Client: A leucine in a surface loop of my target, Mini-ribonuclease 3, lies among asparagines and close to a charged stretch of helix. What suits a site like that?

The target sequence is: MNTKLINIQVLALLGDAIYSLYIREKLIEVGYNDIEKIQKKQVEYVSAKGEVKALNYLIDNNLLTNDELDIVKRGRNYKNNSHPKNTDIITYKLSTGFESLLGDLYLNNNERLYEILNLIEVK

My starting nanobody is: EVQLVESGGGVVQPGGSLRLSCVASRITLRLRPMAWYRQTPGNQRDWLATIIGKDTTKYADSVKGRFTVSRDNAKNTVYLQMNSLRPEDTALYYCRDIPGDYWGQGTLVTVSS

The two are predicted to dock like this:
Amino acid sequence: MNTKLINIQVLALLGDAIYSLYIREKLIEVGYNDIEKIQKKQVEYVSAKGEVKALNYLIDNNLLTNDELDIVKRGRNYKNNSHPKNTDIITYKLSTGFESLLGDLYLNNNERLYEILNLIEVK
Amino acid sequence: EVQLVESGGGVVQPGGSLRLSCVASRITLRLRPMAWYRQTPGNQRDWLATIIGKDTTKYADSVKGRFTVSRDNAKNTVYLQMNSLRPEDTALYYCRDIPGDYWGQGTLVTVSS
């Protein structure tokens, strides 16, 4: 699928769902079995701040290809003057970049998607 | 204890080639992101190349086209193939396990005529 023709925010919407699903699966795998504990714990990862932490780890350790970094930049740089009330604009834009990458890889390269997701430590 | 051991360094003339090896013990390197760095005296370690999973690689501009990172899961080893070596490639070369932040002791490469 040519995801360069897809609105980058639509890719981010997809990536948000994928990451939330992945984090919940990982919490179950490591032994969480209480709905309230899962709901509280997942916020460390799926919040904009948690996503930016994961993105920075990937960038700082050169774990993303140049093409993948370009997708992140497209999502980060999208011209949108609104953001969630509890998140500063810089953090929100970076988290959108991360989600855009996940959404793009979901549609184009599932193997690479899970390679990246497996690099993010959950516990 | 996890140990990474680099080998294959030595003295080589400009234009020559070397293959560095990084063998791991007490950790299985399969699919783990691994990287090569180098360091000259008085400077910080410079990132050179990363291998992720089976075939995903990334290279610093200074070595792209000349260096190739690869792995052999059966030997629990990561390689750095260095071609078209230049005097400025003279350095101590390290491999790194990124998730654990484990480093080897380094292997010295000297490129001189």

Consultant: Every structure and binding effect I describe is a computational prediction, not a measurement. Numbering runs sequentially along each chain, not by an antibody scheme. Your leucine is L63, in the target's N62 to T65 loop, with Y57, N61, R112, E115 and L119 on nearby helices. We compare each mutant with the working design, the best so far, beginning with your nanobody.

Client: Take P33W in CDR1. The proline rests against the target's L63 and L119.

Consultant: That mutant ranks lower. It has no reliable pose, so I can't describe new contacts. Tryptophan is probably too large for the space proline fills beside those leucines.

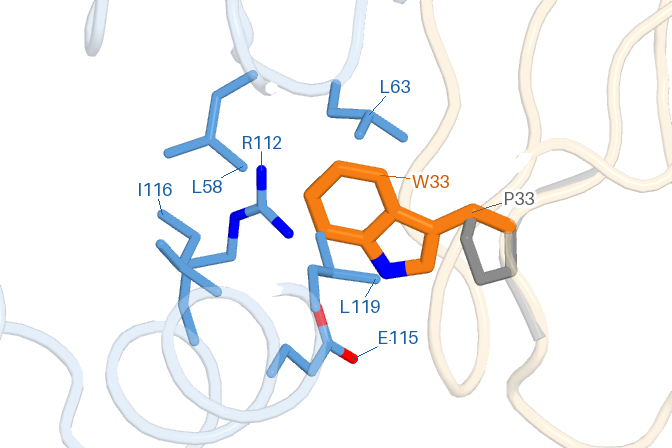
P33W is overlaid on the earlier pose near target L63 and L119, with the old side chain gray, the new one orange and target residues blue. In every panel, a dashed line is a polar contact in that particular model; some don't hold up in repeat predictions, and the text doesn't count them.

Client: What about T50I in CDR2? That threonine only grazes the target's N61, N62 and L63.

Consultant: Predicted binding is weaker, and the docking is uncertain. Isoleucine adds bulk and removes a hydroxyl, which may suit this largely polar spot poorly.

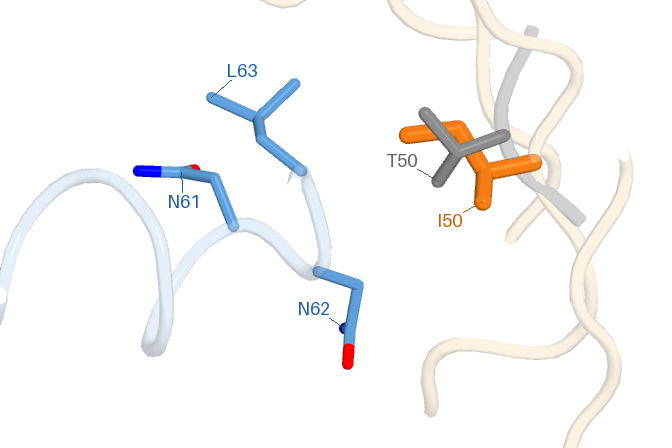
T50I is shown with target N61, N62 and L63.

Client: In CDR3, R96 hydrogen-bonds to the target's N61. How does R96N fare?

Consultant: It is inferior by the score, with no trustworthy placement. Asparagine can also form hydrogen bonds, but it is much shorter and probably can't reach N61.

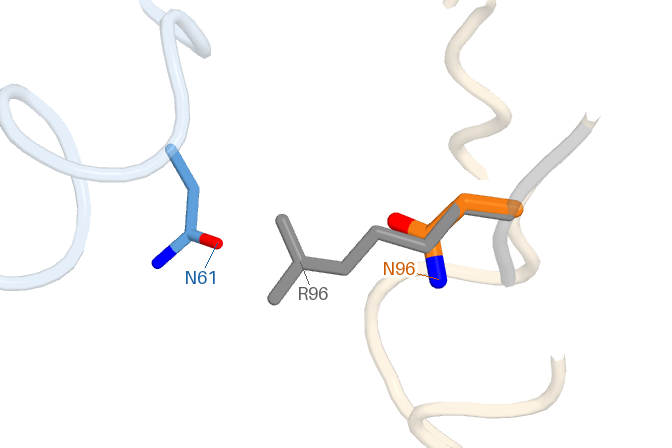
R96N is shown beside target N61.

Client: Consider I52L+G53T+K58S+P99Y. I52 leans on the target's L63, while K58 lies against its N62 and L64 and hydrogen-bonds to the L64 backbone. G53 and P99 just brush its E115 and Y57, respectively.

Consultant: Predicted affinity falls, and no convincing complex emerges. Losing the lysine's contacts without a replacement could contribute, but with these mutations made together I can't blame any one.

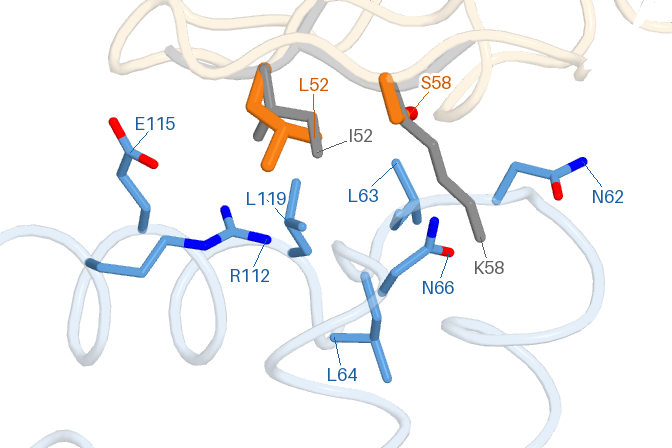
I52L and K58S are overlaid on the earlier pose near target N62, L63, L64 and E115.

Client: And I52T+K54N+D55V+K58T? I52 and K58 start with those same contacts, K54 skims the target's E115, and D55 has no steady partner.

Consultant: This ranks higher and becomes the working design. T52 hydrogen-bonds to the target's R112 and E115, and the binder's unchanged T56 now settles against R112. T58 only brushes the target's N62, L64 and T65, N54 skims E115, and V55 has no steady contact. CDR2 appears to trade some hold on the target loop for polar contacts with the helix, though no single mutation can take the credit.

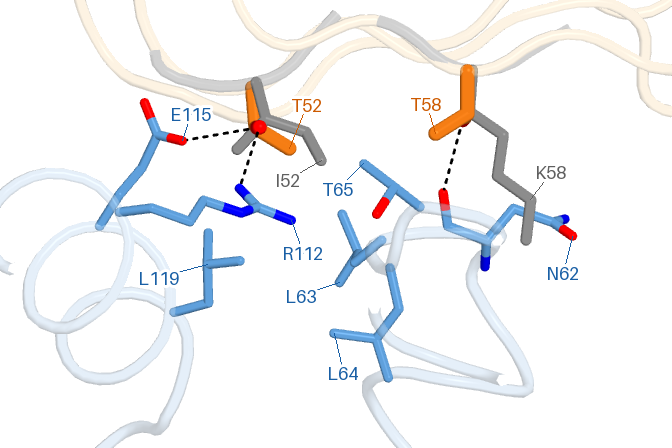
I52T and K58T are shown with target N62, L63, L64, R112 and E115.

Client: So T58 has only glancing contact with the target's N62, L64 and T65. What does T58V do?

Consultant: Predicted affinity rises, and we carry it forward. V58 packs against the target's T65. Elsewhere, the binder's N54 gains a backbone hydrogen bond to E115, while T52 loses its bond to R112. Valine has threonine's shape with a methyl in place of the hydroxyl, so this spot seems to prefer a nonpolar surface.

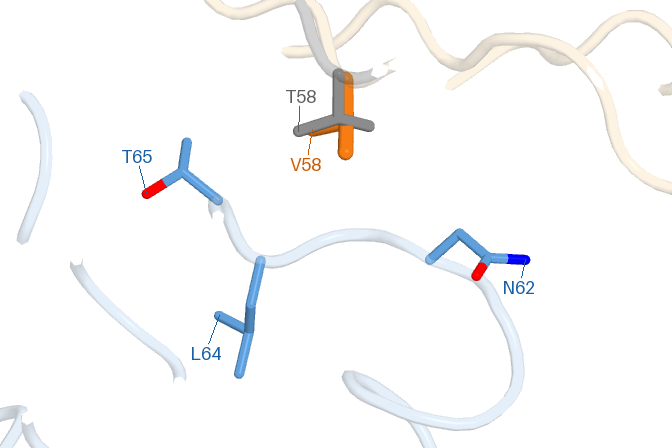
T58V is shown with target N62, L64 and T65.

Client: In CDR3, I98 sits against the target's N61. What happens with I98F?

Consultant: Predicted binding is much weaker, without a dependable pose. A rigid aromatic ring may not fit where the branched isoleucine does.

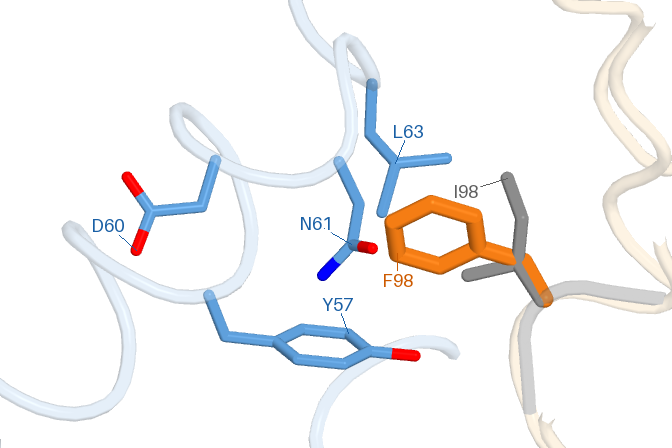
I98F is overlaid on the earlier pose near target Y57, N61 and L63.

Client: How about P33F+T50E+G53S+V58A? P33 meets the target's L63 and L119, and T50 now hydrogen-bonds to its N62 backbone. G53 grazes its E115, and V58 rests on its T65.

Consultant: The mutant is far inferior by the score, and its placement is unresolved. It puts a large ring by the leucines, replaces a hydrogen-bonding hydroxyl with a negative charge, and trims the side chain facing T65. Any of these could hurt, and their effects can't be separated.

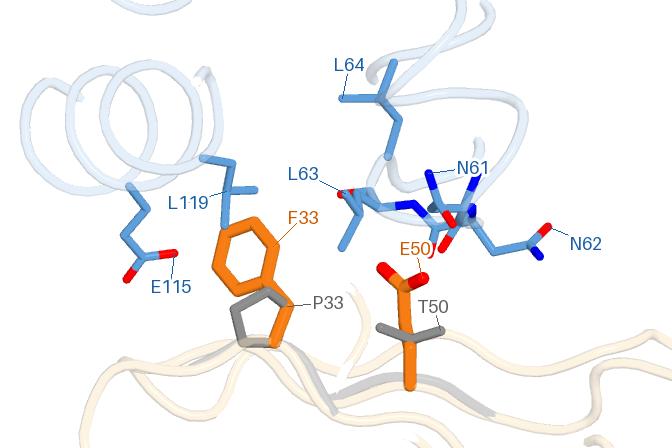
P33F and T50E are overlaid on the earlier pose near target N62, L63 and L119.

Client: What does P33W alone do with CDR2 reworked? The proline still touches the target's L63 and L119.

Consultant: It ranks far lower and yields no credible complex. The changes in CDR2 don't appear to have made room for tryptophan.

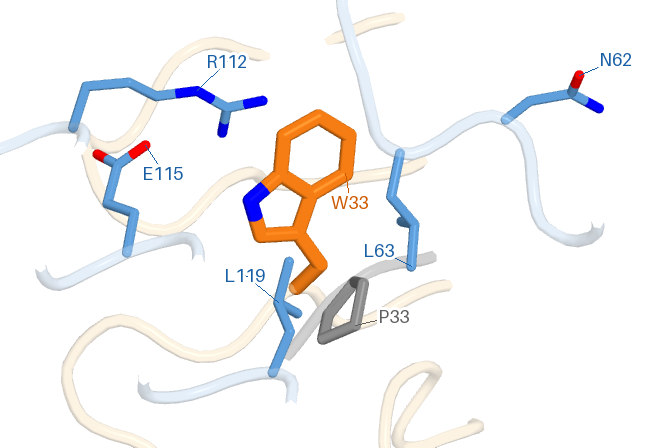
P33W is shown with target L63, E115 and L119.

Client: G53 in CDR2 makes only slight contact with the target's E115. What about G53P?

Consultant: Predicted binding is stronger, so this is the new working design. P53 itself still hardly meets E115, and the gains are nearby. The binder's T52 both hydrogen-bonds to and packs against E115, and T50 packs against the target's N62. Proline restricts the backbone where glycine leaves it flexible, so it may hold CDR2 in a shape that presents those threonines well.

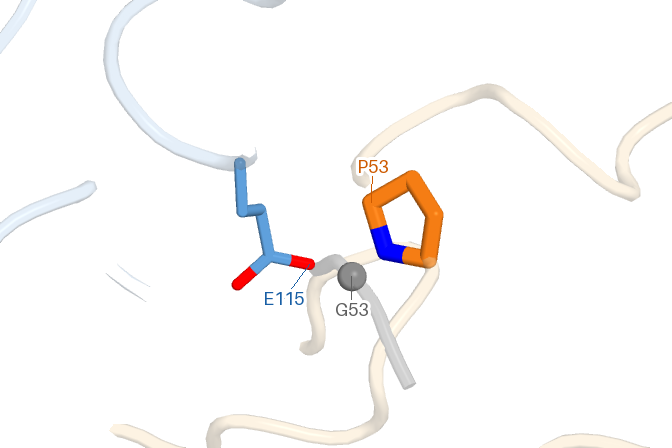
G53P is shown beside target E115.

Client: Suppose R96, with its hydrogen bond to the target's N61, undergoes R96K.

Consultant: It ranks about level, and the working design keeps arginine. K96 touches N61 only lightly, so that bond seems dispensable here. Since lysine is tolerated and asparagine is not, length or positive charge may matter more.

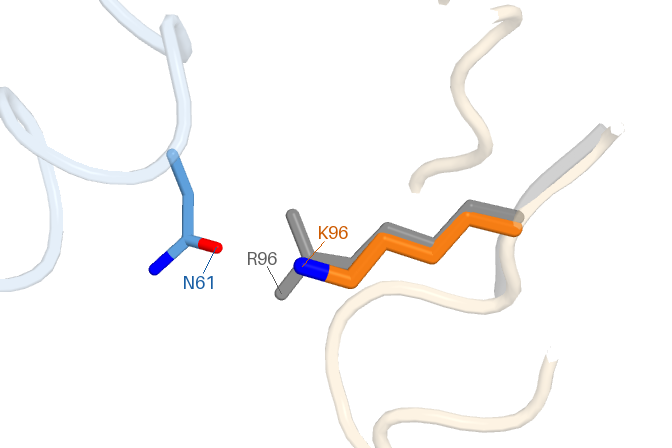
R96K is shown beside target N61.

Client: T52 packs against the target's E115 and hydrogen-bonds to it. How does T52V compare?

Consultant: Predicted affinity falls sharply, and no pose can be trusted. Valine keeps the shape but lacks the hydroxyl, which points to the bond with E115 as important to the reworked loop. The same swap helps at binder position 58, so the surroundings appear to decide its value.

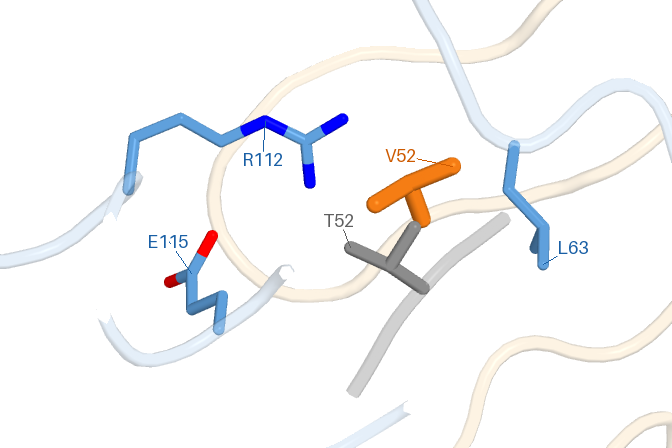
T52V is shown with target L63, R112 and E115.

Client: And P33W with P53 in place? P33 remains against the target's L63 and L119.

Consultant: That is far inferior by the score, again with uncertain docking. Tryptophan loses in each background, which strengthens the inference that space there is tight.

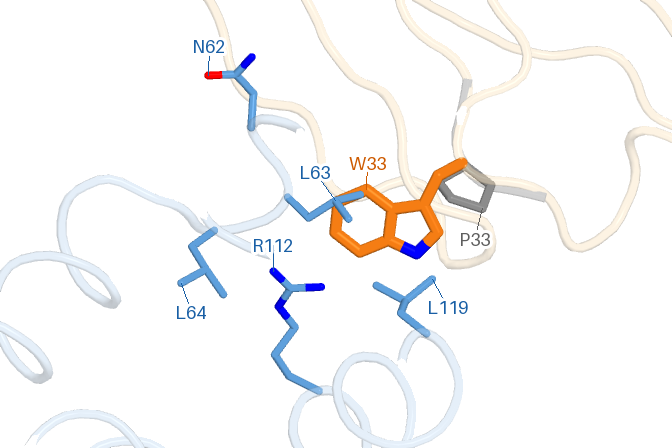
P33W is overlaid on the earlier pose near target L63, R112 and L119.

Client: P53 has just a glancing contact with the target's E115. What comes of P53E?

Consultant: The mutant ranks much lower. E53 also only grazes E115, so the contacts don't explain the drop. Plausibly the loop loses proline's stiffness while gaining a negative charge near the target's glutamate.

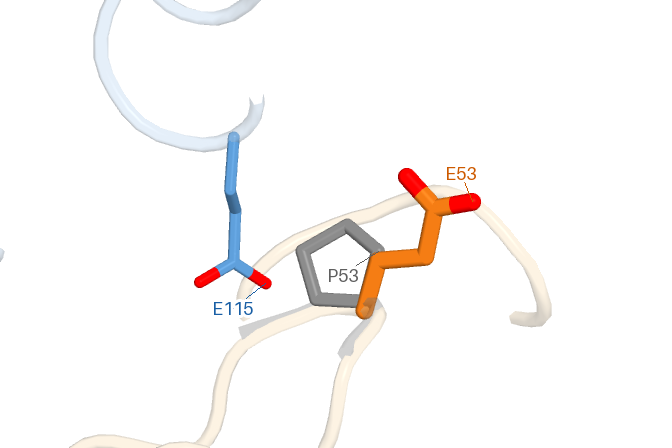
P53E is shown beside target E115.

Client: Take T52D+P53A+T56A+V58T. T52 and T56 hydrogen-bond to the target's E115, which T52 also packs against and P53 skims. T56 lies against its R112, and V58 against its T65.

Consultant: Predicted binding is far weaker, with no settled pose. Both hydroxyls serving E115 are gone, an acid arrives near it, and the proline and valine that helped are replaced. All are plausible costs, but this mutant can't apportion them.

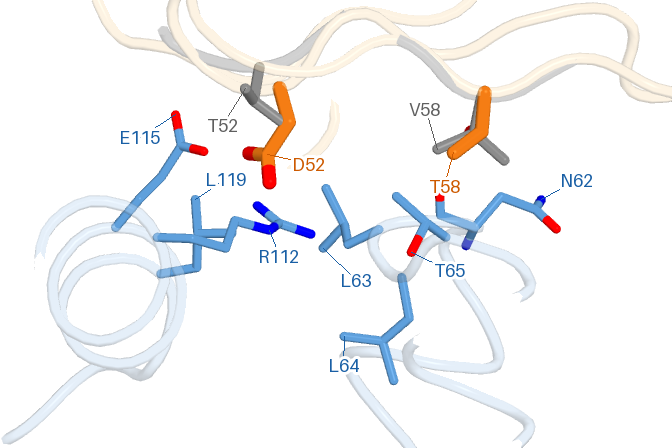
T52D and V58T are overlaid on the earlier pose near target T65, R112 and E115.

Client: I98 now packs against the target's N61 and L63. What about I98G?

Consultant: Predicted affinity falls steeply, and the complex can't be placed reliably. Glycine removes the side chain that covers those residues and may loosen CDR3. As phenylalanine also loses, a medium-sized nonpolar residue seems to fit best.

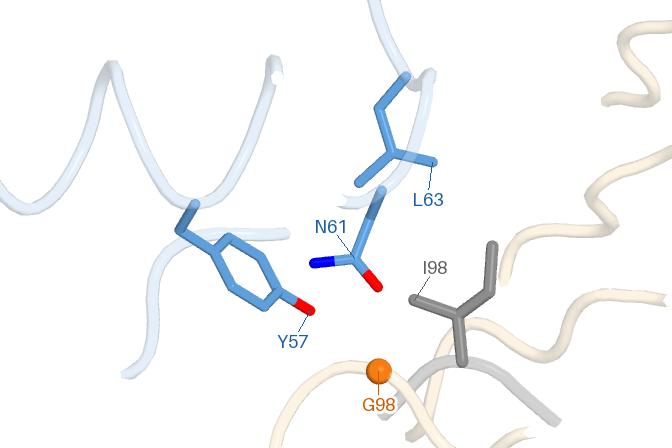
I98G is shown with target Y57, N61 and L63.

Client: Which design is best overall?

Consultant: The working design carrying I52T+G53P+K54N+D55V+K58V relative to your start. It ranks far higher than the original, and its interface is predicted with confidence.

Its sequence is: EVQLVESGGGVVQPGGSLRLSCVASRITLRLRPMAWYRQTPGNQRDWLATITPNVTTVYADSVKGRFTVSRDNAKNTVYLQMNSLRPEDTALYYCRDIPGDYWGQGTLVTVSS

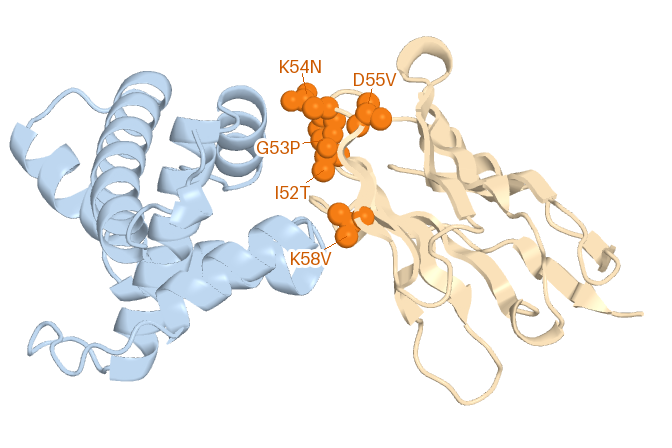
The whole final complex is shown with the target pale blue, the binder pale orange and the side chains that differ from the start as orange spheres.

Client: So what does this target want from a binder?

Consultant: The predictions favor compact nonpolar side chains around the target's leucine loop: binder P33 against L63 and L119, I98 against N61 and L63, and V58 against T65. At the loop's polar edge, the binder's T50 hydrogen-bonds to the N62 backbone, and framework W47 rests on N62, though no mutant tests it. Binder position 96, facing the target's N61, does best with a long, positive side chain, either arginine or lysine.

On the helix, the predictions favor hydrogen-bond donors around the target's E115. These are the binder's T52, T56 and N54 backbone, with T56 also packing against the target's R112 and P53 probably steadying CDR2. Of those donors, only T52 is tested alone.

In the binder, they argue against large aromatic rings at 33 or 98, glycine at 98, isoleucine at 50 and a short side chain at 96. They also disfavor removing the hydroxyl at 52 or placing an acid at 53, beside the target's glutamate.